# Editing a minibinder against prefoldin subunit alpha 1

The target is prefoldin subunit alpha 1 from Methanocaldococcus.

Target sequence: MENMAEDLRQKAMALEIYNQQLQMIQSEITSIRALKSEIMNSIKTIENIKADEETLIPVGPGVFLKAKIVDDKALIGVKSDIYVEKSFNEVIEDLKKSVEDLDKAEKEGMKKAEELAKAITALRKELQTEIQKAQQAQDKKQ

Starting binder sequence: SKEFEIAYLIRRLRSLRSQLHKEVSGMVEAAEELAEKGASPEEIAEGLAPYAKVIGSLRRQIIEAFVELFEVLSS

Here is the predicted structure of the unmutated complex.
Amino acid sequence: MENMAEDLRQKAMALEIYNQQLQMIQSEITSIRALKSEIMNSIKTIENIKADEETLIPVGPGVFLKAKIVDDKALIGVKSDIYVEKSFNEVIEDLKKSVEDLDKAEKEGMKKAEELAKAITALRKELQTEIQKAQQAQDKKQ
Amino acid sequence: SKEFEIAYLIRRLRSLRSQLHKEVSGMVEAAEELAEKGASPEEIAEGLAPYAKVIGSLRRQIIEAFVELFEVLSS
Repeated sequence: MENMAEDLRQKAMALEIYNQQLQMIQSEITSIRALKSEIMNSIKTIENIKADEETLIPVGPGVFLKAKIVDDKALIGVKSDIYVEKSFNEVIEDLKKSVEDLDKAEKEGMKKAEELAKAITALRKELQTEIQKAQQAQDKKQ
Repeated sequence: SKEFEIAYLIRRLRSLRSQLHKEVSGMVEAAEELAEKGASPEEIAEGLAPYAKVIGSLRRQIIEAFVELFEVLSS
């Protein structure tokens, strides 16, 4: 009785921890996908920039400015307060590298989420079985 | 410990995303003010440049933190 109750409590705690980890990872995957989409939109915007024509400059999620671009160079923020002037082609390559890094992180996150989902399913089944055993043991002592 | 590193990276990601949201919001507000005043293209570029610089740095830091988090989770 006491050992079975403690075992059930430990499994319930593990299940809660796994569920919290899964929710966290799913939230981070959603964030990765949103950021990847924003970067891909920036790439398309830069690829379509033509001097002396209006273009849409993304300034936030779903927010654009109409602007006329007079230069084919951009400033790229690197760590701290260091900025580098780069051509549009160099910016596109940097942004593509960022998309690749995010795609890798997304795939690793999805793999971990699948592993956690399987562990949660198995642990729930074990917990249900142990609860049924505890109820059957209780009924026998009538 | 592995659990401490994960907690640190999650906290860092939340902080970076909060900072990014604030900077994007500030950039939108600055852009709206410049447009309302009829700012020239040069004035718009100058007014938005500080935001763009910080946003770029924050996005890079977020990407690095995501990569590090999932490397730790996979180890």

All structures and binding effects described here were predicted by computation, and none was measured.

## Around target Glu28 and Glu108

The first trial made the edit R17K in the binder's first helix, where Arg17 formed a salt bridge with target Glu28 and rested against target Ser31. Predicted binding improved. Lys17 kept the salt bridge and added a hydrogen bond to Ser31, so the compact amine of lysine may suit this pair better than the broad guanidinium of arginine. This variant became the parent sequence, the best design so far and the base for further edits.

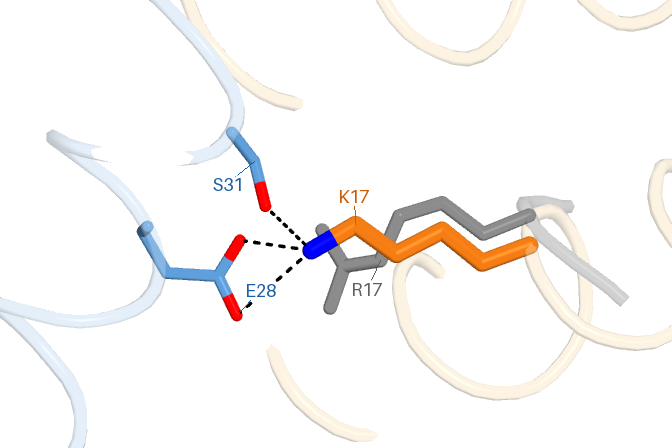
R17K beside target Glu28 and Ser31, with the old side chain in gray, the new one in orange and target residues in blue. Only one of the repeated predictions is pictured each time, with dashes for its possible hydrogen bonds; a bond that most other predictions lack is treated as absent in the text.

S74Q changed a residue at the end of the binder's second helix that only grazed target Glu108. The variant was predicted to keep the affinity of the parent sequence. Gln74 leaned on Glu108 and hydrogen-bonded to its backbone, but a bond at an exposed edge may do little more than replace one with water. Ser74 stayed.

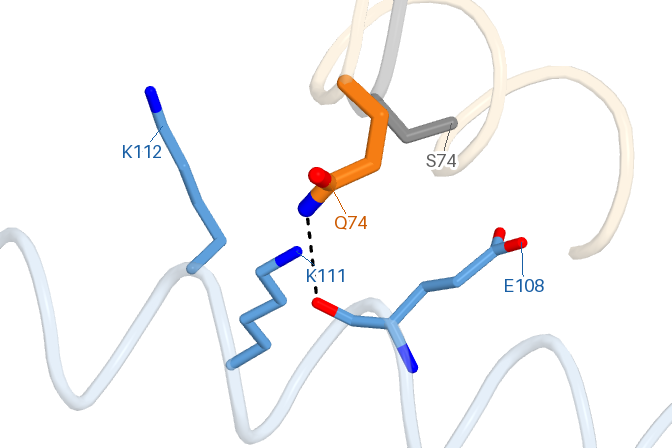
S74Q with target Glu108, Lys111 and Lys112.

F66L replaced a ring in the second helix that lay against target Glu28, Ser31, Ile32 and Leu102. The edit kept computed affinity at baseline. Leu66 reached only Glu28 and Ile32, and the binder shifted on the target, which may have compensated for the smaller side chain. The edit was not kept.

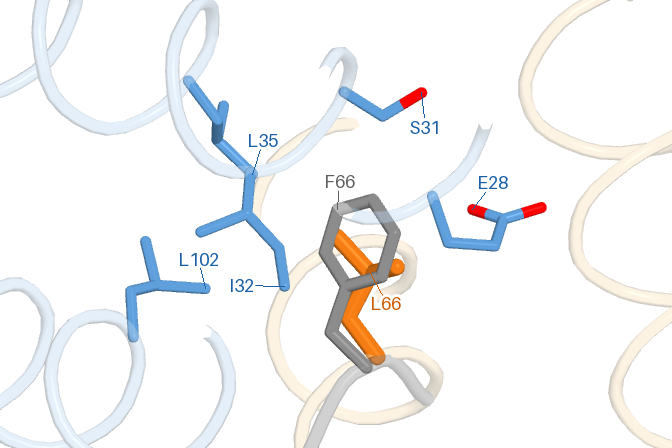
F66L among target Glu28, Ser31, Ile32, Leu35 and Leu102.

L13F enlarged a first-helix residue that had only slight contact with target Glu28. In terms of predicted binding, this was a large step backward. The variant could not be placed reliably on the target, so its contacts were unknown. A rigid ring may have been too bulky here, and Leu13 remained.

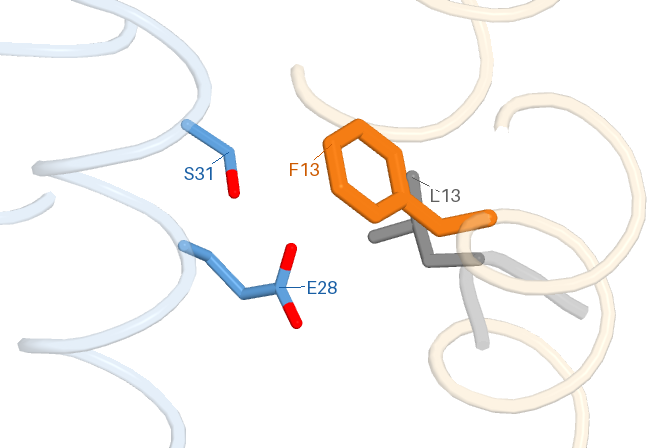
L13F near target Glu28 and Ser31.

## The target's strands and neighboring helix

The next trial combined V28D and K53L. Binder Val28, in the first helix, brushed target Pro61 and Val63. Binder Lys53, in the second, had touched target Tyr83 in the starting design but had no stable contact in the parent sequence. With both edits, binding was expected to increase. Asp28 settled against Pro61, and Leu53 against target Leu75 and Tyr83. Leucine plausibly suited that hydrophobic strand surface better than lysine, although neither edit was tried alone. Both were carried forward.

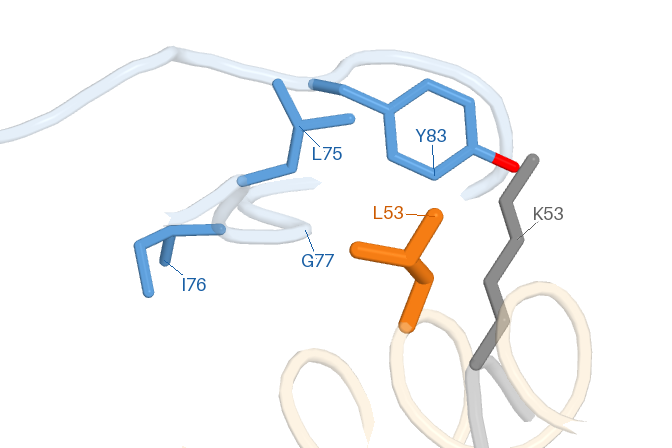
K53L with target Leu75, Ile76, Gly77 and Tyr83.

L69I altered a second-helix residue that just reached target Glu28. The edit seemed to diminish predicted affinity. Ile69 made no lasting contact, while binder Phe70 lost its contact with Glu28 and binder Leu73 lost target Ile25. Isoleucine branches close to the backbone and may have disturbed how these neighbors sat. The edit was dropped.

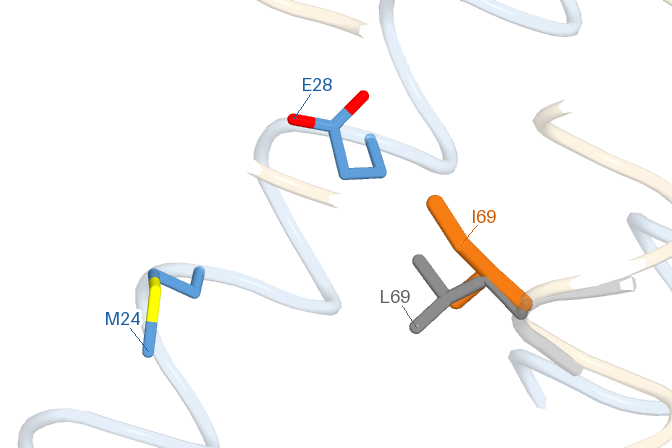
L69I near target Met24 and Glu28.

R59Y replaced a second-helix arginine that lay along target Leu35 and formed a salt bridge with target Glu38. Modelled binding was impaired. Tyr59 still touched Leu35 but offered Glu38 only a neutral hydrogen bond. Losing the charge pair may have mattered in this background, or the stiff ring may have fitted less well than a flexible chain. The parent sequence kept Arg59.

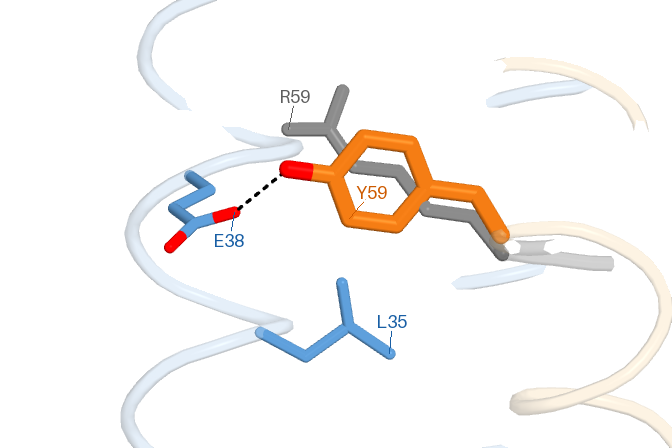
R59Y beside target Leu35 and Glu38.

G56Q and L73E were tried together in the second helix. Gly56 had no consistent target contact, and Leu73 rested on target Ile25. The variant was predicted to lose a great deal of affinity, and no dependable bound arrangement emerged. Glutamate may have been a poor partner for hydrophobic Ile25, or glutamine may have crowded the space that glycine left open. The trial could not separate these explanations, and both edits were discarded.

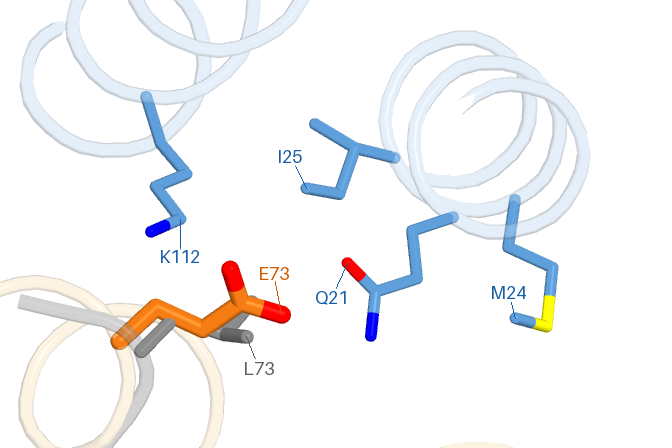
L73E with target Gln21, Met24, Ile25 and Lys112.

## Around target Leu35, Glu38 and Ile39

L20R changed a first-helix residue with no regular partner on the target. Relative to the parent sequence, the edit raised computed affinity. Arg20 formed a salt bridge with target Glu38, and binder Arg59 gained contact with target Ile39. The long, positive side chain apparently turned an idle position into a partner for the acid. The edit was adopted.

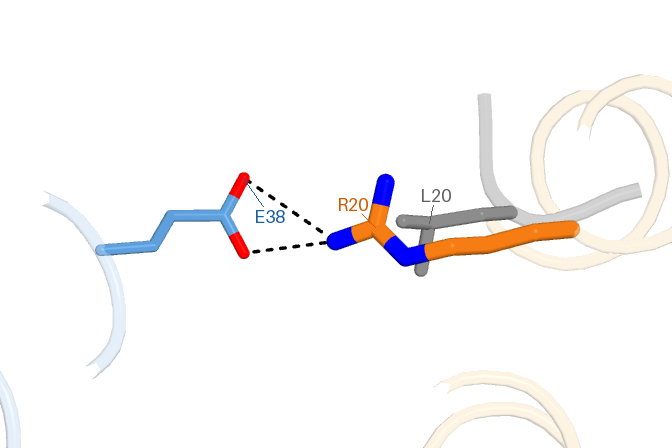
L20R with target Glu38.

R59M followed. By then, binder Arg59 lay against target Leu35 and Ile39 and no longer paired with Glu38. For predicted binding, the edit was an improvement over the parent sequence. Met59 touched the same hydrophobic residues. With Arg20 serving Glu38, a flexible, uncharged chain probably fitted this patch at less cost than a charged one. A position's needs can therefore depend on earlier edits. Met59 was carried forward.

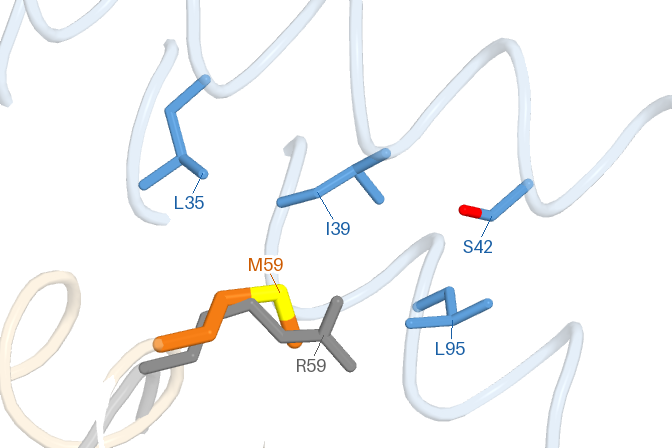
R59M among target Leu35, Ile39, Ser42 and Leu95.

Another trial paired A30K with I63V. Ala30, in the first helix, made no sustained target contact, while Ile63, in the second, touched target Leu35 and Leu102. Binding was expected to increase relative to the parent sequence. Lys30 also stayed clear of the target, and Val63 met target Ser98 and Leu102. Binder Ile62 gained contact with Leu35, and binder Leu53 regained Leu75, a contact that had lapsed. The smaller valine may have let the helix settle, but a contribution from Lys30 could not be excluded. Both entered the parent sequence.

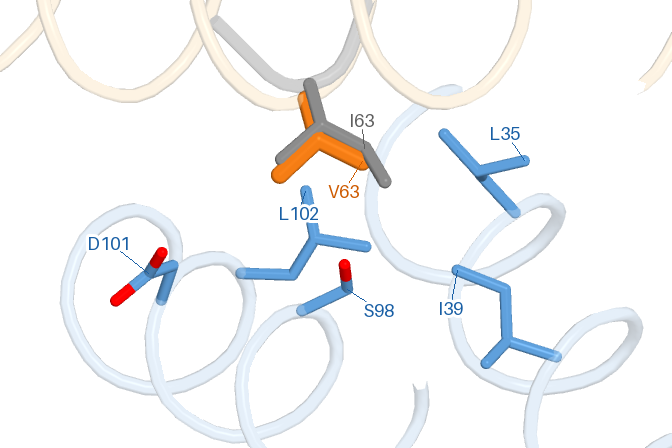
I63V among target Leu35, Ile39, Ser98, Asp101 and Leu102.

## The target's strands and the surface at Leu102

S57A removed a second-helix hydroxyl that hydrogen-bonded to the backbone of target Lys79. The edit seemed to leave predicted affinity intact. Ala57 nestled against target Gly77, Val78 and Lys79, while binder Arg60 lost contact with target Ile76. The new packing may have offset these losses. Ser57 was retained.

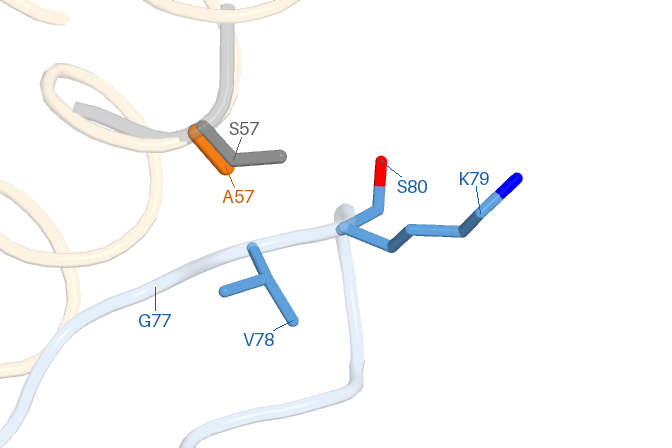
S57A beside target Gly77, Val78, Lys79 and Ser80.

V63S changed the binder valine that sat against target Ser98 and Leu102. Computed binding was severely impaired. Ser63 only skimmed those residues and target Asp101. Binder Asp28, Leu53 and Arg60 lost contacts with target Pro61, Leu75 and Ile76, respectively, and binder Glu71 approached the like-charged target Glu108. New contacts from binder Arg20 to Leu35 and from binder Leu73 to the backbone of target Lys112 did not compensate. Serine was probably too small and polar to seat the helix on Leu102, so Val63 stayed.

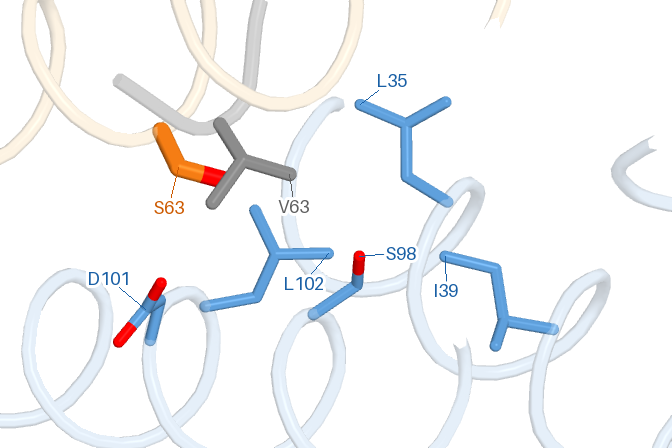
V63S among target Leu35, Ile39, Ser98, Asp101 and Leu102.

L53F put a ring where binder Leu53 touched target Leu75 and Tyr83. The variant was predicted to match the parent sequence in affinity. Phe53 held those contacts and added target Gly77, while binder Arg60 lost Ile76. This surface appeared to accept either hydrophobic side chain without rewarding extra size. Leu53 remained.

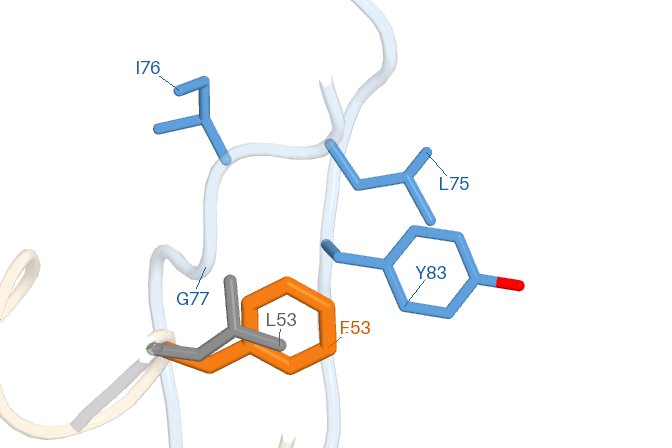
L53F with target Leu75, Ile76, Gly77 and Tyr83.

P41N altered the start of the second helix, where Pro41 lightly touched target Leu65. Modelled affinity stayed at baseline. Asn41 lay against Leu65 and hydrogen-bonded to the backbone of target Lys66, but these peripheral contacts were perhaps too exposed to add much. The edit was not adopted.

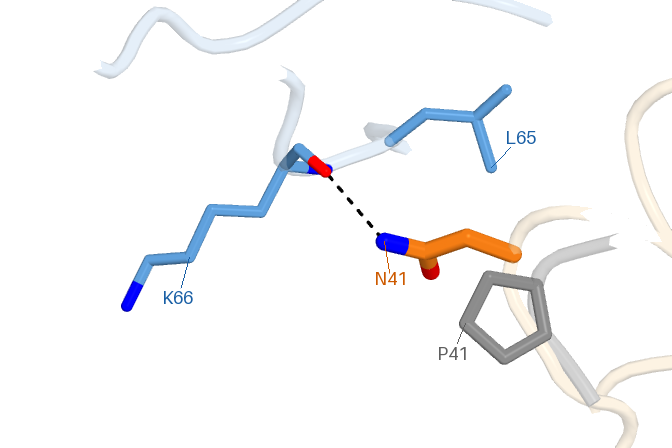
P41N beside target Leu65 and Lys66.

## The target's helices near Ile25 and Glu108

F70N replaced a second-helix ring that spanned target Ile25, Glu28 and Ile32 on one side and Ala105, Glu108 and Gly109 on the other. In predicted binding, this was a major step backward. Asn70 reached only target Lys104, Ala105 and Glu108. Binder Leu73 moved from Ile25 to Lys112, and binder Leu53 lost Leu75, although binder Lys17 gained packing against Ser31. A small amide evidently could not bridge the target's helices as the hydrophobic ring had. Phe70 was kept.

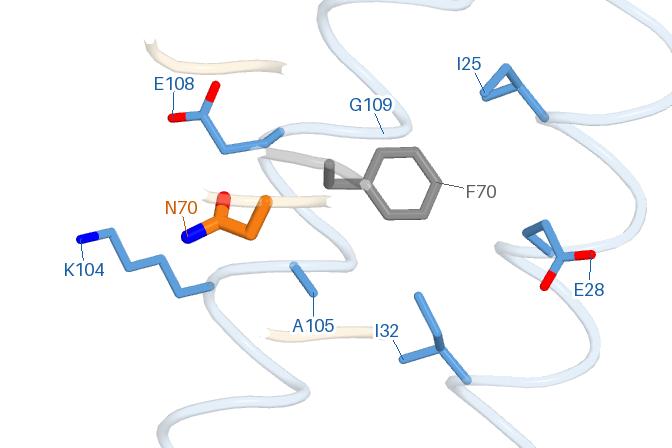
F70N among target Ile25, Glu28, Ile32, Lys104, Ala105, Glu108 and Gly109.

P41N was then combined with L73I. Binder Pro41 grazed target Leu65, and binder Leu73 lay on target Ile25. Binding was expected to stay level with the parent sequence. Asn41 again bonded to the backbone of target Lys66, Ile73 touched Lys112 instead of Ile25, and binder Arg60 lost Ile76. Since P41N alone had been neutral, isoleucine was probably tolerated too, suggesting that the Ile25 contact was replaceable. Neither edit was kept.

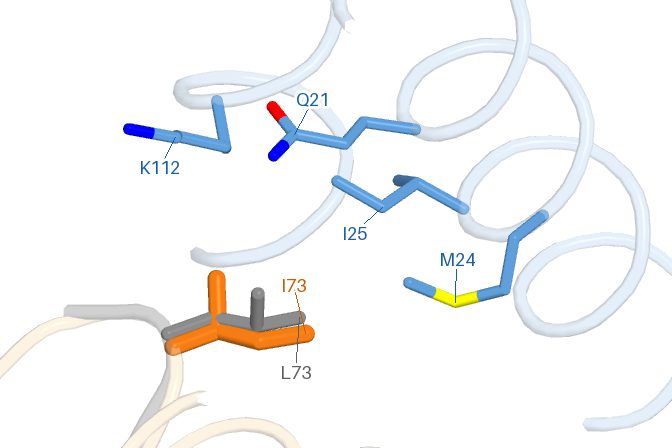
L73I with target Gln21, Met24, Ile25 and Lys112.

I10L changed a first-helix residue resting on target Met24. The edit appeared to leave computed affinity intact. Leu10 touched both Met24 and target Glu28, and binder Phe66 gained contact with Leu35. Either hydrophobic isomer seemed adequate to cover Met24, and Ile10 stayed.

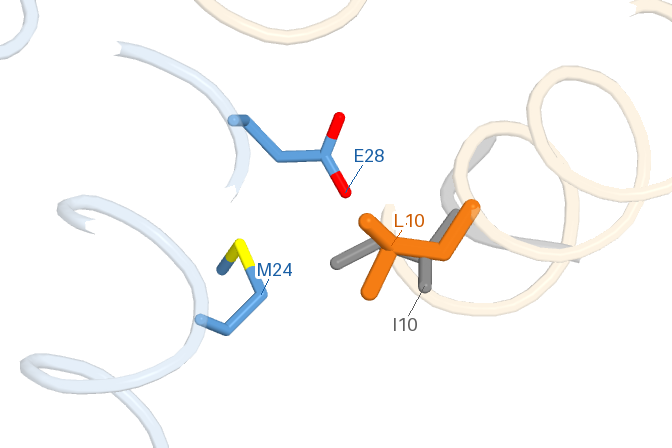
I10L beside target Met24 and Glu28.

S74K placed a positive charge where binder Ser74 made glancing contact with target Glu108. Predicted binding was unchanged. Lys74 lay against Glu108 without forming a salt bridge, perhaps because it was too mobile at the helix end. As with glutamine, the added contact brought no clear benefit, and the edit was left out.

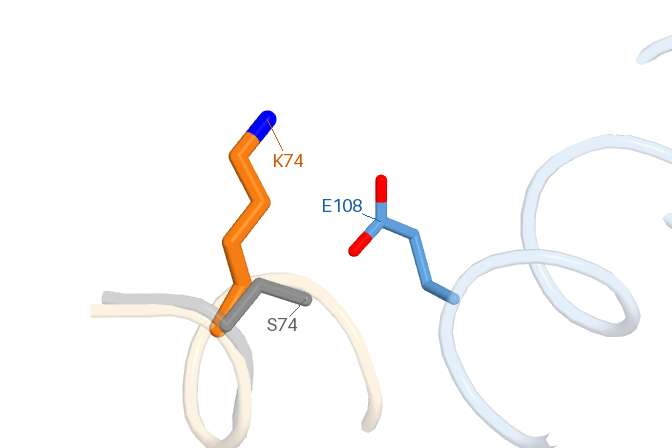
S74K with target Glu108.

## The resulting interface

The best design carried R17K, L20R, V28D, A30K, K53L, R59M and I63V. It was predicted to bind far better than the starting design, and its interface was modelled with confidence.

Final binder sequence: SKEFEIAYLIRRLRSLKSQRHKEVSGMDEKAEELAEKGASPEEIAEGLAPYALVIGSLMRQIVEAFVELFEVLSS

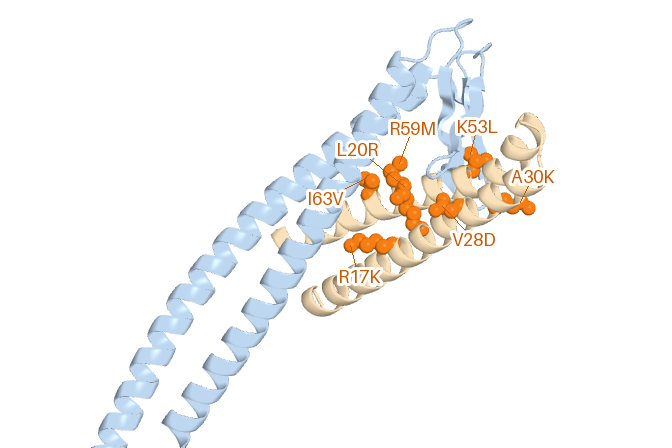
The whole final complex, with the target in pale blue, the binder in pale orange and side chains that differ from the start as orange spheres.

The predictions favored a hydrophobic face on the binder's second helix, laid across the target's helices. Binder position 70 called for a large nonpolar side chain such as phenylalanine, reaching from target Ile25 and Ile32 to Ala105 and Gly109. Position 63 suited a compact hydrophobe such as valine against target Leu102, and position 66 accepted phenylalanine or leucine. Position 59 favored flexible methionine on target Leu35 and Ile39 once Glu38 had another partner.

On the first helix, the predictions favored positive charges aimed at the target's acids: Lys17 for Glu28 and Arg20 for Glu38. Leucine or isoleucine at binder position 10 covered target Met24. Against the target's strands, leucine or phenylalanine at position 53 suited Leu75 and Tyr83, and position 57 accepted serine or alanine.

The predictions argued most strongly against small polar residues at binder positions 63 and 70, phenylalanine at 13, and the combination of Gln56 with Glu73. Isoleucine at 69 was also disfavored, as was tyrosine at 59 when it displaced the salt bridge to Glu38. Extra contacts at peripheral positions 41 and 74 brought no clear predicted gain, so the priorities were nonpolar packing at the center and well-placed salt bridges alongside it.